# Editing a minibinder against a Paenibacillus response regulator

The starting design was a 92-residue minibinder that laid its second and third helices against a response regulator transcription factor from Paenibacillus.

Target sequence: MKPNAKQEYNLTLREHQVLNLLVEGFNHREIANTLSISCHTSREYIARIYSKLHVSNRVQCVIKAIKINSENR

Starting design: PPRPGESPEERRRRERRELERFAREQKRRLRIRFREAAERREDPDRLASRIRKEIVRYLAREYPDSPDAERAASEILDRLDEYRRELRRRLQ

Predicted starting complex, target first:
Amino acid sequence: MKPNAKQEYNLTLREHQVLNLLVEGFNHREIANTLSISCHTSREYIARIYSKLHVSNRVQCVIKAIKINSENR
Amino acid sequence: PPRPGESPEERRRRERRELERFAREQKRRLRIRFREAAERREDPDRLASRIRKEIVRYLAREYPDSPDAERAASEILDRLDEYRRELRRRLQ
């Protein structure tokens, strides 16, 4: 049996926090404000998450994140 | 959902039409629902979160691996987030 999807994608704790906010519809500015980081850093996290999840946009990211959470119930 | 005897091309065209209609319907429902939320002063982030999960789960189940479903989701979610932010401003 392969590891669950979170282990396969190797997200850090901070990346997981950013992913959760993305799923809730927060844009990079709202994420920056919520986590007290710069907008630039917020965009860097988002880009890194997209790379690790192999997605190109937020919708694909949200779909994959919801799928992952369903599998890990 | 697939139909017996339908070619892949016929299926793609039918599903595209269905998804375009679905997106239009969902955007109209969002307008009404957020008007209600404003009157009731509901939490826009919680409301949007629930609706987003419903839309994504439905489309992923009924139209797996569909680029047209991803486009429909994008249209609906963009509108949802516009209403979420707008309501958030009004309630502050």
């Amino acid at each position: 049996m392969k590891p669950n999807a979170k282990q396969e994608y190797n997200l850090t704790l901070r990346e997981h926090q950013v992913l959760n906010l993305l799923v809730e519809g927060f844009n990079h500015r709202e994420i920056a404000n919520t986590l007290s980081i710069s907008c630039h850093t917020s965009r860097e996290y988002i880009a890194r998450i997209y790379s690790k999840l192999h997605v190109s946009n937020r919708v694909q990211c949200v779909i994959k994140a919801i799928k992952i959470n369903s599998e890990n119930r | 959902p697939p139909r017996p005897g339908e070619s892949p091309e016929e299926r793609r065209r039918r599903e595209r039409r269905e998804l375009e209609r679905f997106a239009r319907e969902q955007k109209r429902r969002l307008r009404i629902r957020f008007r209600e939320a404003a009157e009731r002063r509901e939490d826009p982030d919680r409301l949007a979160s629930r609706i987003r999960k419903e839309i994504v789960r439905y489309l992923a189940r009924e139209y797996p691996d569909s680029p047209d479903a991803e486009r429909a989701a994008s249209e609906i979610l963009d509108r949802l987030d516009e209403y979420r932010r707008e309501l958030r401003r009004r309630l502050q």

All structures and effects of edits described here were predicted by computation, not measured.

On binder helix 2, S49 hydrogen-bonded to target E24, R52 formed a salt bridge with the same glutamate, and V56 rested on target I63 and I66. On helix 3, S74 lay against target V59, D81 paired with target R58, and R84 and R88 paired with target E30.

Each variant was built from the best design so far, called the reference, and compared with it. Target residues are labelled as such throughout, and all others belong to the binder.

## R52→M, D81→N and R85→H

Besides its salt bridge, R52 hydrogen-bonded to the backbone of target V23 and E24. D81 paired with target R58, while R85 on helix 3 only skimmed the target. Introducing these edits lowered predicted binding, and the binder could no longer be placed reliably. The removal of charge pairs was a plausible cause, though no edit was isolated.

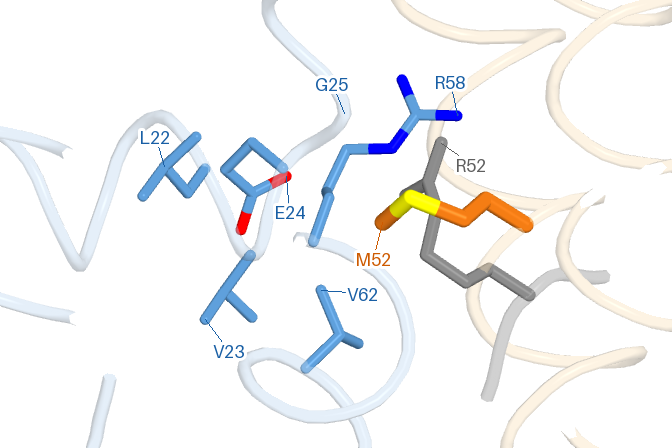
R52→M, with the old side chain in gray, the new in orange, and target residues including V23, E24 and V62 in blue. In every panel, a dashed line is a polar contact in that particular model; only those that persist from model to model count as bonds in the text.

## V56→A

V56 sat on the hydrophobic side chains of target I63 and I66. The alanine variant was predicted to be the weaker binder. A56 reached only target I66, suggesting that valine's extra methyl groups were needed to cover this patch.

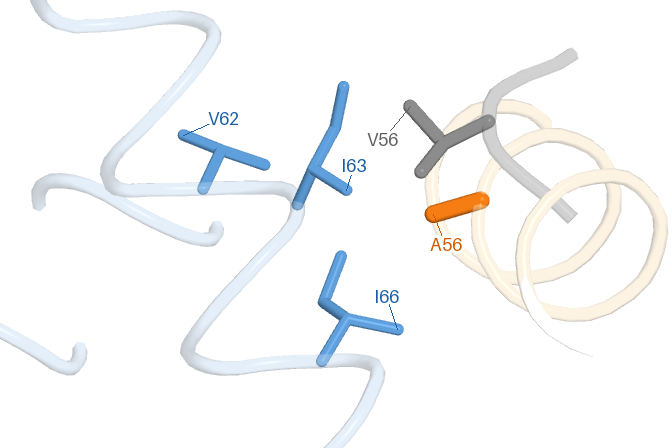
V56→A beside target V62, I63 and I66.

## L77→W

L77, on helix 3, made glancing contact with target R58 and V59. With tryptophan in place, modelled binding fell. No dependable arrangement of the complex emerged, so the contacts offered no explanation.

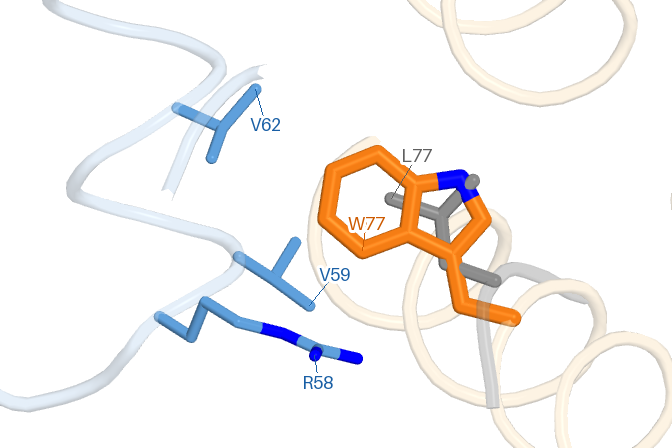
L77→W beside target R58, V59 and V62.

## S49→Y and L77→I

S49 hydrogen-bonded to target E24, and L77 brushed target R58 and V59. Introducing the pair lowered predicted binding sharply and left the binder's position uncertain. Tyrosine may have been too bulky for the serine's site, or the β-branched isoleucine may have fitted helix 3 poorly.

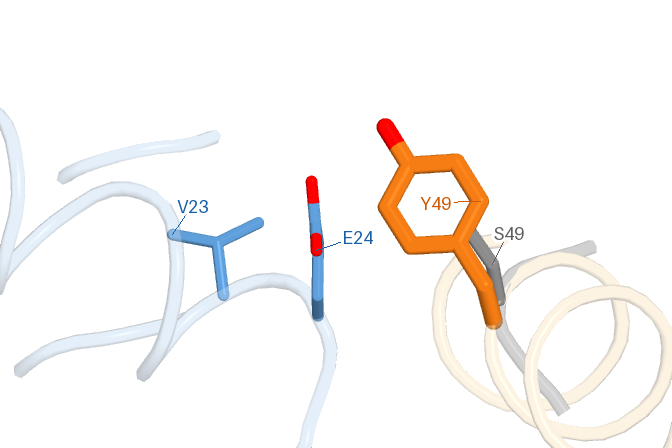
S49→Y beside target V23 and E24.

## R52→Q, E70→R and S74→N

R52 engaged target V23, E24 and V62. On helix 3, E70 grazed target V59, Q60 and I63, and S74 rested on target V59. This variant was a far weaker binder in the prediction, with no well-defined placement. Glutamine could not preserve the salt bridge of R52, but either of the other edits may also have contributed.

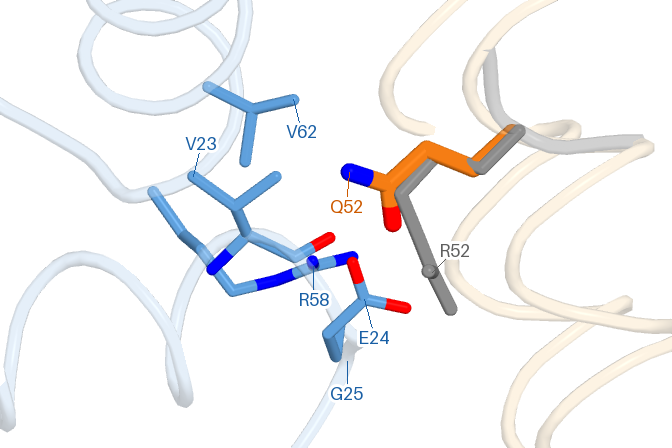
R52→Q, with the variant overlaid on the reference's pose, near target V23, E24, R58 and V62.

## D45→S, A73→L and S74→A

D45, on helix 2, had no lasting contact with the target. On helix 3, A73 just reached target V59, and S74 lay against it. With these edits in place, predicted binding rose, and the variant became the reference.

L73 now packed against target V59 and I63, while A74 kept only a light contact and S45 had no steady one. Leucine's burial of hydrophobic surface was the likeliest benefit, although the edits were not tested separately.

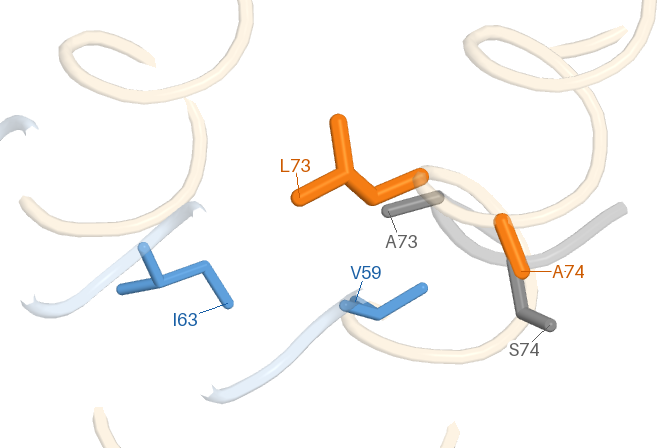
A73→L and S74→A beside target V59 and I63.

## R52→L and R84→K

In this reference, R52 hydrogen-bonded to the backbone of target V23 and lay across target V23, E24, V62 and I66, close to the positive charge of target R58. R84 hydrogen-bonded to the backbone of target E24. Introducing both edits raised predicted binding, and both were carried forward.

L52 rested on target V62. K84 bonded to the backbone of target G25 and paired with target E30, though it also approached target R58. Elsewhere, S45 met target F26, S49 packed against target E24, and K53 formed a salt bridge with that glutamate, while R85 lost its bridge to target E30. Relief of repulsion at position 52 and the rearranged charge pairs may both have helped.

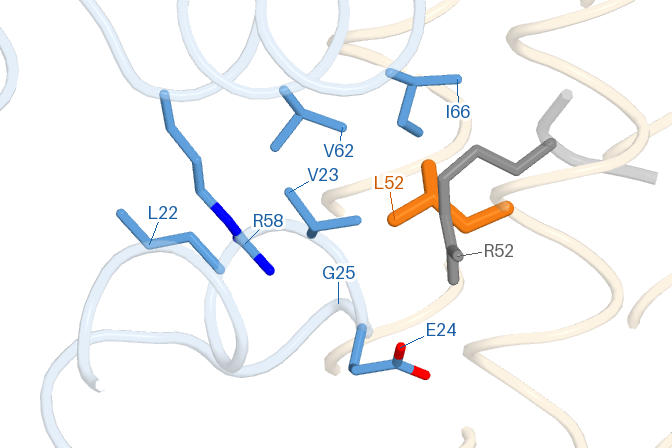
R52→L among target V23, E24, R58, V62 and I66.

## L73→A, E75→P and D81→G

L73 covered target V59 and I63, E75 had no stable target contact, and D81 paired with target R58. The variant was predicted to bind far more weakly, and its position on the target was unresolved. Besides removing interface side chains, the edits put proline and glycine into helix 3, which probably destabilized it.

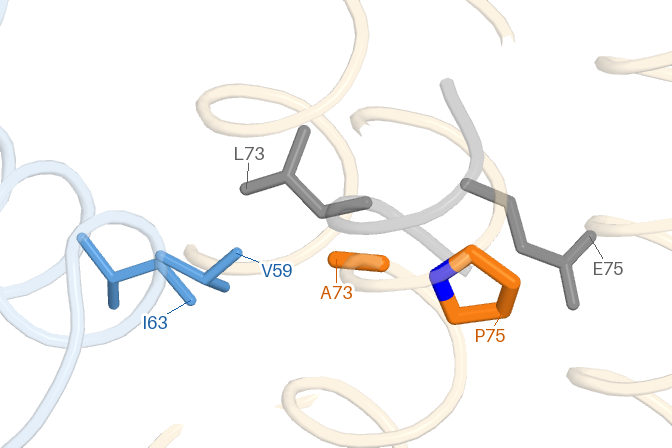
L73→A and E75→P, shown with target V59 and I63.

## V56→A and D81→Q

V56 lay on target I63 and I66, and D81 paired with target R58 while sitting near the like charge of target E30. With both edits in place, computed binding fell steeply. A56 only grazed target V62 and I66, and Q81 only grazed target G25 and R58. The design apparently lost a hydrophobic anchor and a charged anchor together.

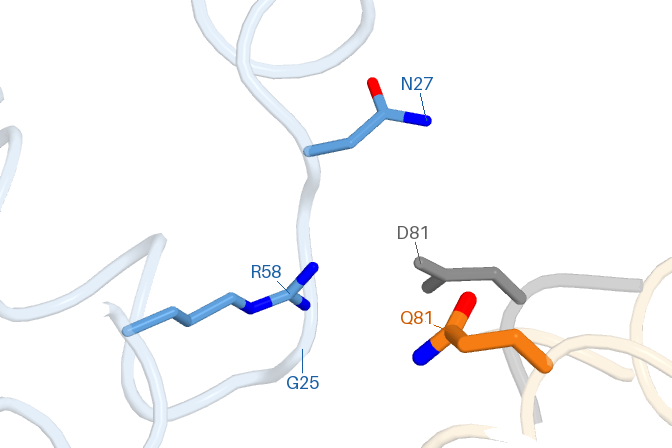
D81→Q beside target G25, N27 and R58.

## L52→S

L52 rested on target V62. Introducing serine greatly lowered predicted binding. S52 made only faint contact with target V23, E24 and G25, and E70 lost a hydrogen bond to target Q60. Serine was probably too small and polar to fill this space, with effects reaching the neighbouring helix.

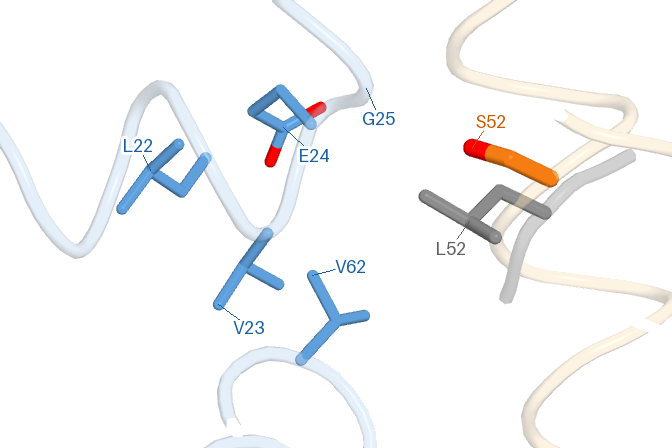
L52→S near target V23, E24, G25 and V62.

## E70→S

E70 lay against target V59 and hydrogen-bonded to target Q60. The serine variant was modelled as a weaker binder than the reference. S70 merely brushed target V59 and I63, so it seemed too short to replace either interaction.

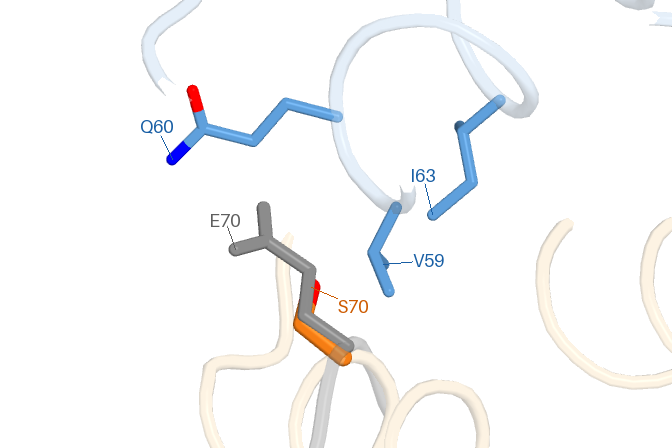
E70→S beside target V59, Q60 and I63.

## L77→F

L77 now packed against target R58. With phenylalanine in place, predicted binding fell. Yet F77 spread across target R58, V59 and V62, and S49 gained a hydrogen bond to the backbone of target E24, while L52 lost its contact with target V62. These contacts did not clearly explain the decline: touching more of the target was no guarantee of a better fit.

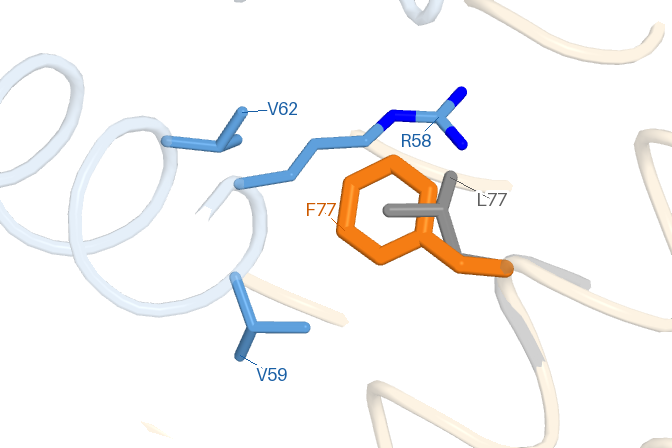
L77→F beside target R58, V59 and V62.

## D81→Q

D81 formed its salt bridge with target R58 close to target E30. Introducing glutamine alone sharply lowered expected binding, and no reliable complex was found. A neutral amide would ease repulsion from target E30, so the result suggested that attraction to target R58 mattered much more.

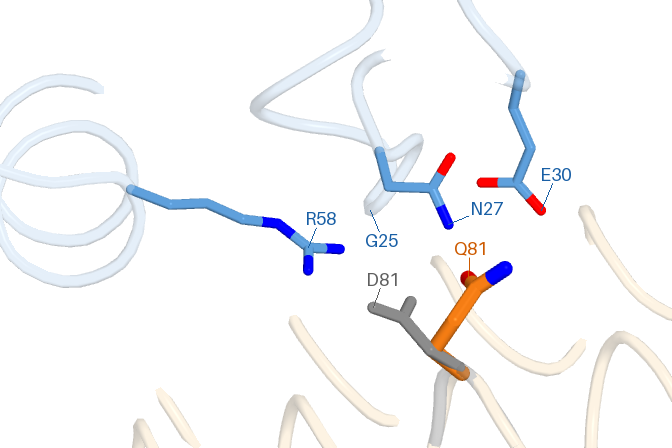
D81→Q, with the variant overlaid on the reference's pose, near target G25, N27, E30 and R58.

## E70→D, L73→E and R88→A

E70 contacted target V59 and Q60, L73 covered target V59 and I63, and R88 paired with target E30. This variant was predicted to be much the weaker binder and had no settled placement. A carboxylate facing the hydrophobic patch was probably costly, but its effect could not be separated from shortening E70 or removing the R88 salt bridge.

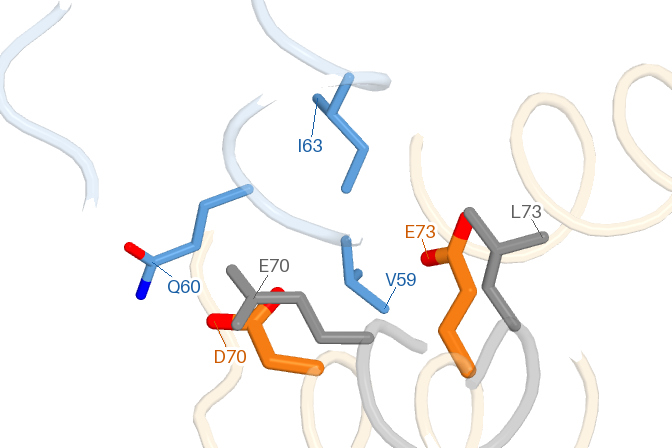
E70→D and L73→E beside target V59, Q60 and I63.

## L77→F and R85→Q

L77 rested on target R58, and R85 sat near the like charge of target R29. With both edits in place, modelled binding fell. F77 and its neighbours behaved as in the single edit, and Q85 made no persistent target contact. Removing that possible repulsion was evidently not enough to offset the phenylalanine.

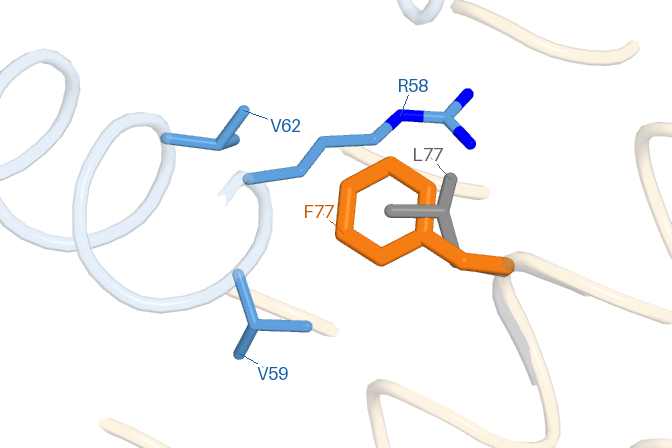
L77→F in the paired variant, beside target R58, V59 and V62.

## S49→G, L73→P and L77→F

S49 hydrogen-bonded to target E24, L73 covered target V59 and I63, and L77 touched target R58. Introducing these edits lowered predicted binding by a wide margin. G49 scarcely reached the target, P73 kept only target I63, and F77 again spanned target R58, V59 and V62. New packing by K53, E70 and L80 did not compensate, perhaps because glycine and proline weakened both interface helices.

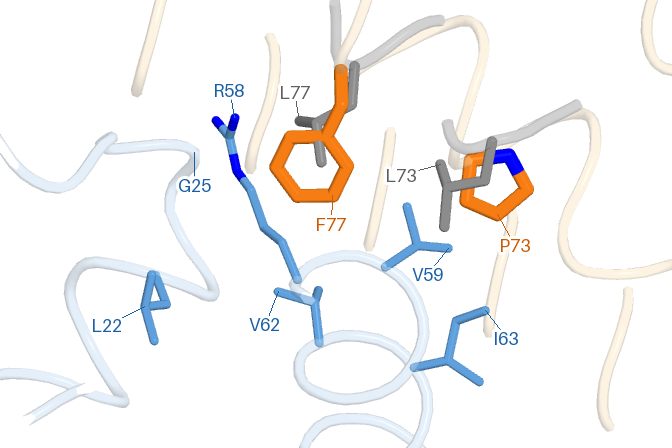
L77→F and L73→P near target R58, V59, V62 and I63.

## L77→W on the updated reference

L77 packed against target R58 in a binder that now differed from the start at positions 45, 52, 73, 74 and 84. The tryptophan variant was predicted to be the stronger binder and became the reference.

W77 lay against target G25, R58, V59 and V62. S49 gained a hydrogen bond to the backbone of target E24, V56 reached target V62, and D78 paired with target R58. In exchange, S45 left target F26, L52 left target V62, and E70 lost its hydrogen bond to target Q60.

Unlike phenylalanine, the larger indole ring reached the target loop at G25 and was accompanied by a new salt bridge, which may explain the difference. The same edit had hurt the starting design, so the intervening edits presumably made room for the ring or held the binder in a position that suited it.

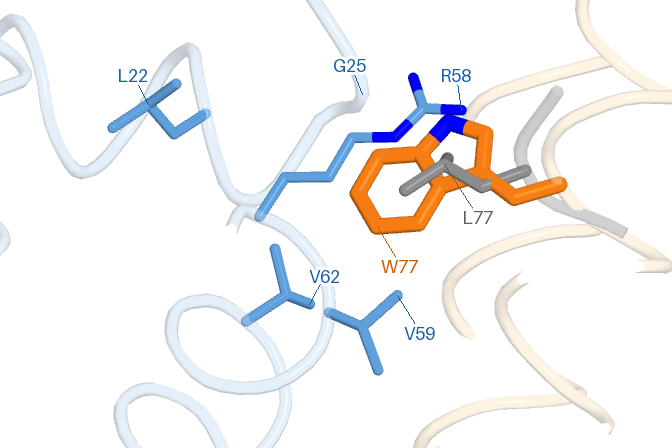
L77→W among target L22, G25, R58, V59 and V62.

## E70→V

E70 still lay against target V59. With valine in place, predicted binding fell steeply. V70 only skimmed target V59 and I63. Since the hydrogen bond to target Q60 was already absent, shorter reach was a likelier cause, as with serine, perhaps compounded by valine's modest helix propensity.

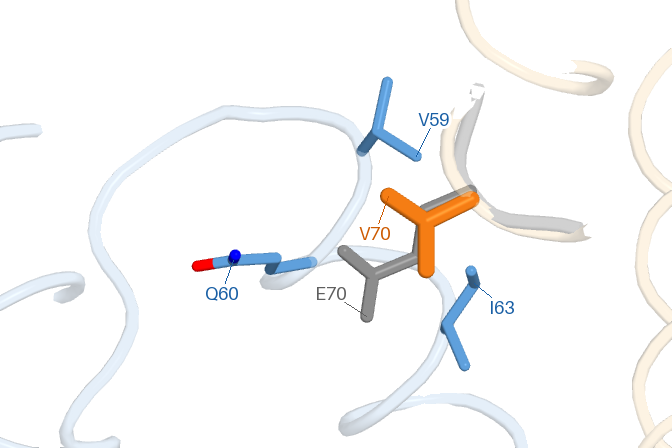
E70→V beside target V59, Q60 and I63.

## S45→D

S45 had no consistent target contact in this reference. Restoring the original aspartate left predicted binding about level, and the edit was not kept. D45 rested on target F26 but approached the like charge of target E30. These effects may have cancelled, or the position may simply have mattered little.

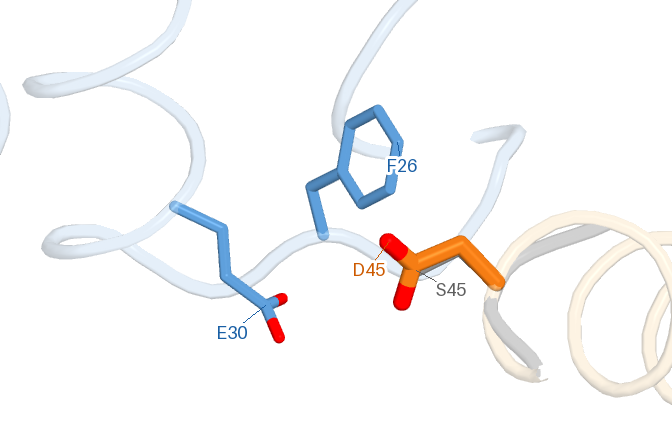
S45→D beside target F26 and E30.

## The final design

The best design carried D45→S, R52→L, A73→L, S74→A, L77→W and R84→K. It was predicted to bind far better than the start, with a confidently modelled interface.

Final sequence: PPRPGESPEERRRRERRELERFAREQKRRLRIRFREAAERREDPSRLASRILKEIVRYLAREYPDSPDAERALAEIWDRLDEYKRELRRRLQ

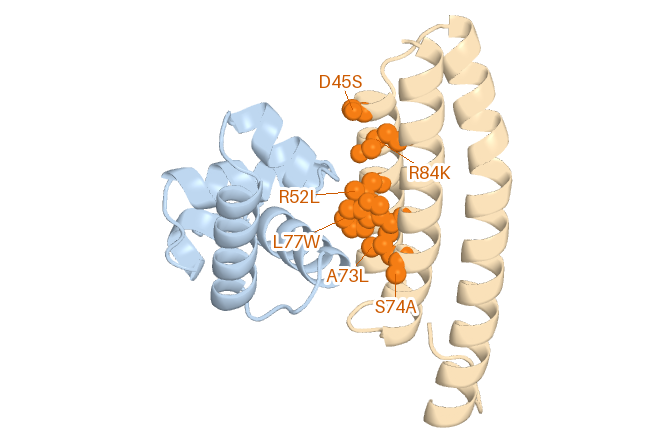
The final complex, with the target in pale blue, the binder in pale orange, and side chains that differ from the start as orange spheres.

## What this target wants from a binder

The predictions favored hydrophobic cover for target V59, V62, I63 and I66, supplied by valine at binder position 56, leucine at 73 and tryptophan at 77. Tryptophan helped only after other positions had changed, and phenylalanine was no substitute. Leucine was much preferred to serine at 52, and the long glutamate at 70 fared better than serine or valine.

Around this patch, they favored complementary polar groups. Aspartate at 81, facing target R58, had the most direct support, and D78 joined it in the final model. S49 and K53 met target E24, K84 and R88 met target E30, and the loop residue D65 met target K67, although none of these supporting residues was edited alone.

The predictions disfavored shrinking the packing side chains at 52, 56 and 70 or neutralizing D81. They also went against variants that put a charge at 73 or placed glycine and proline in the interface helices.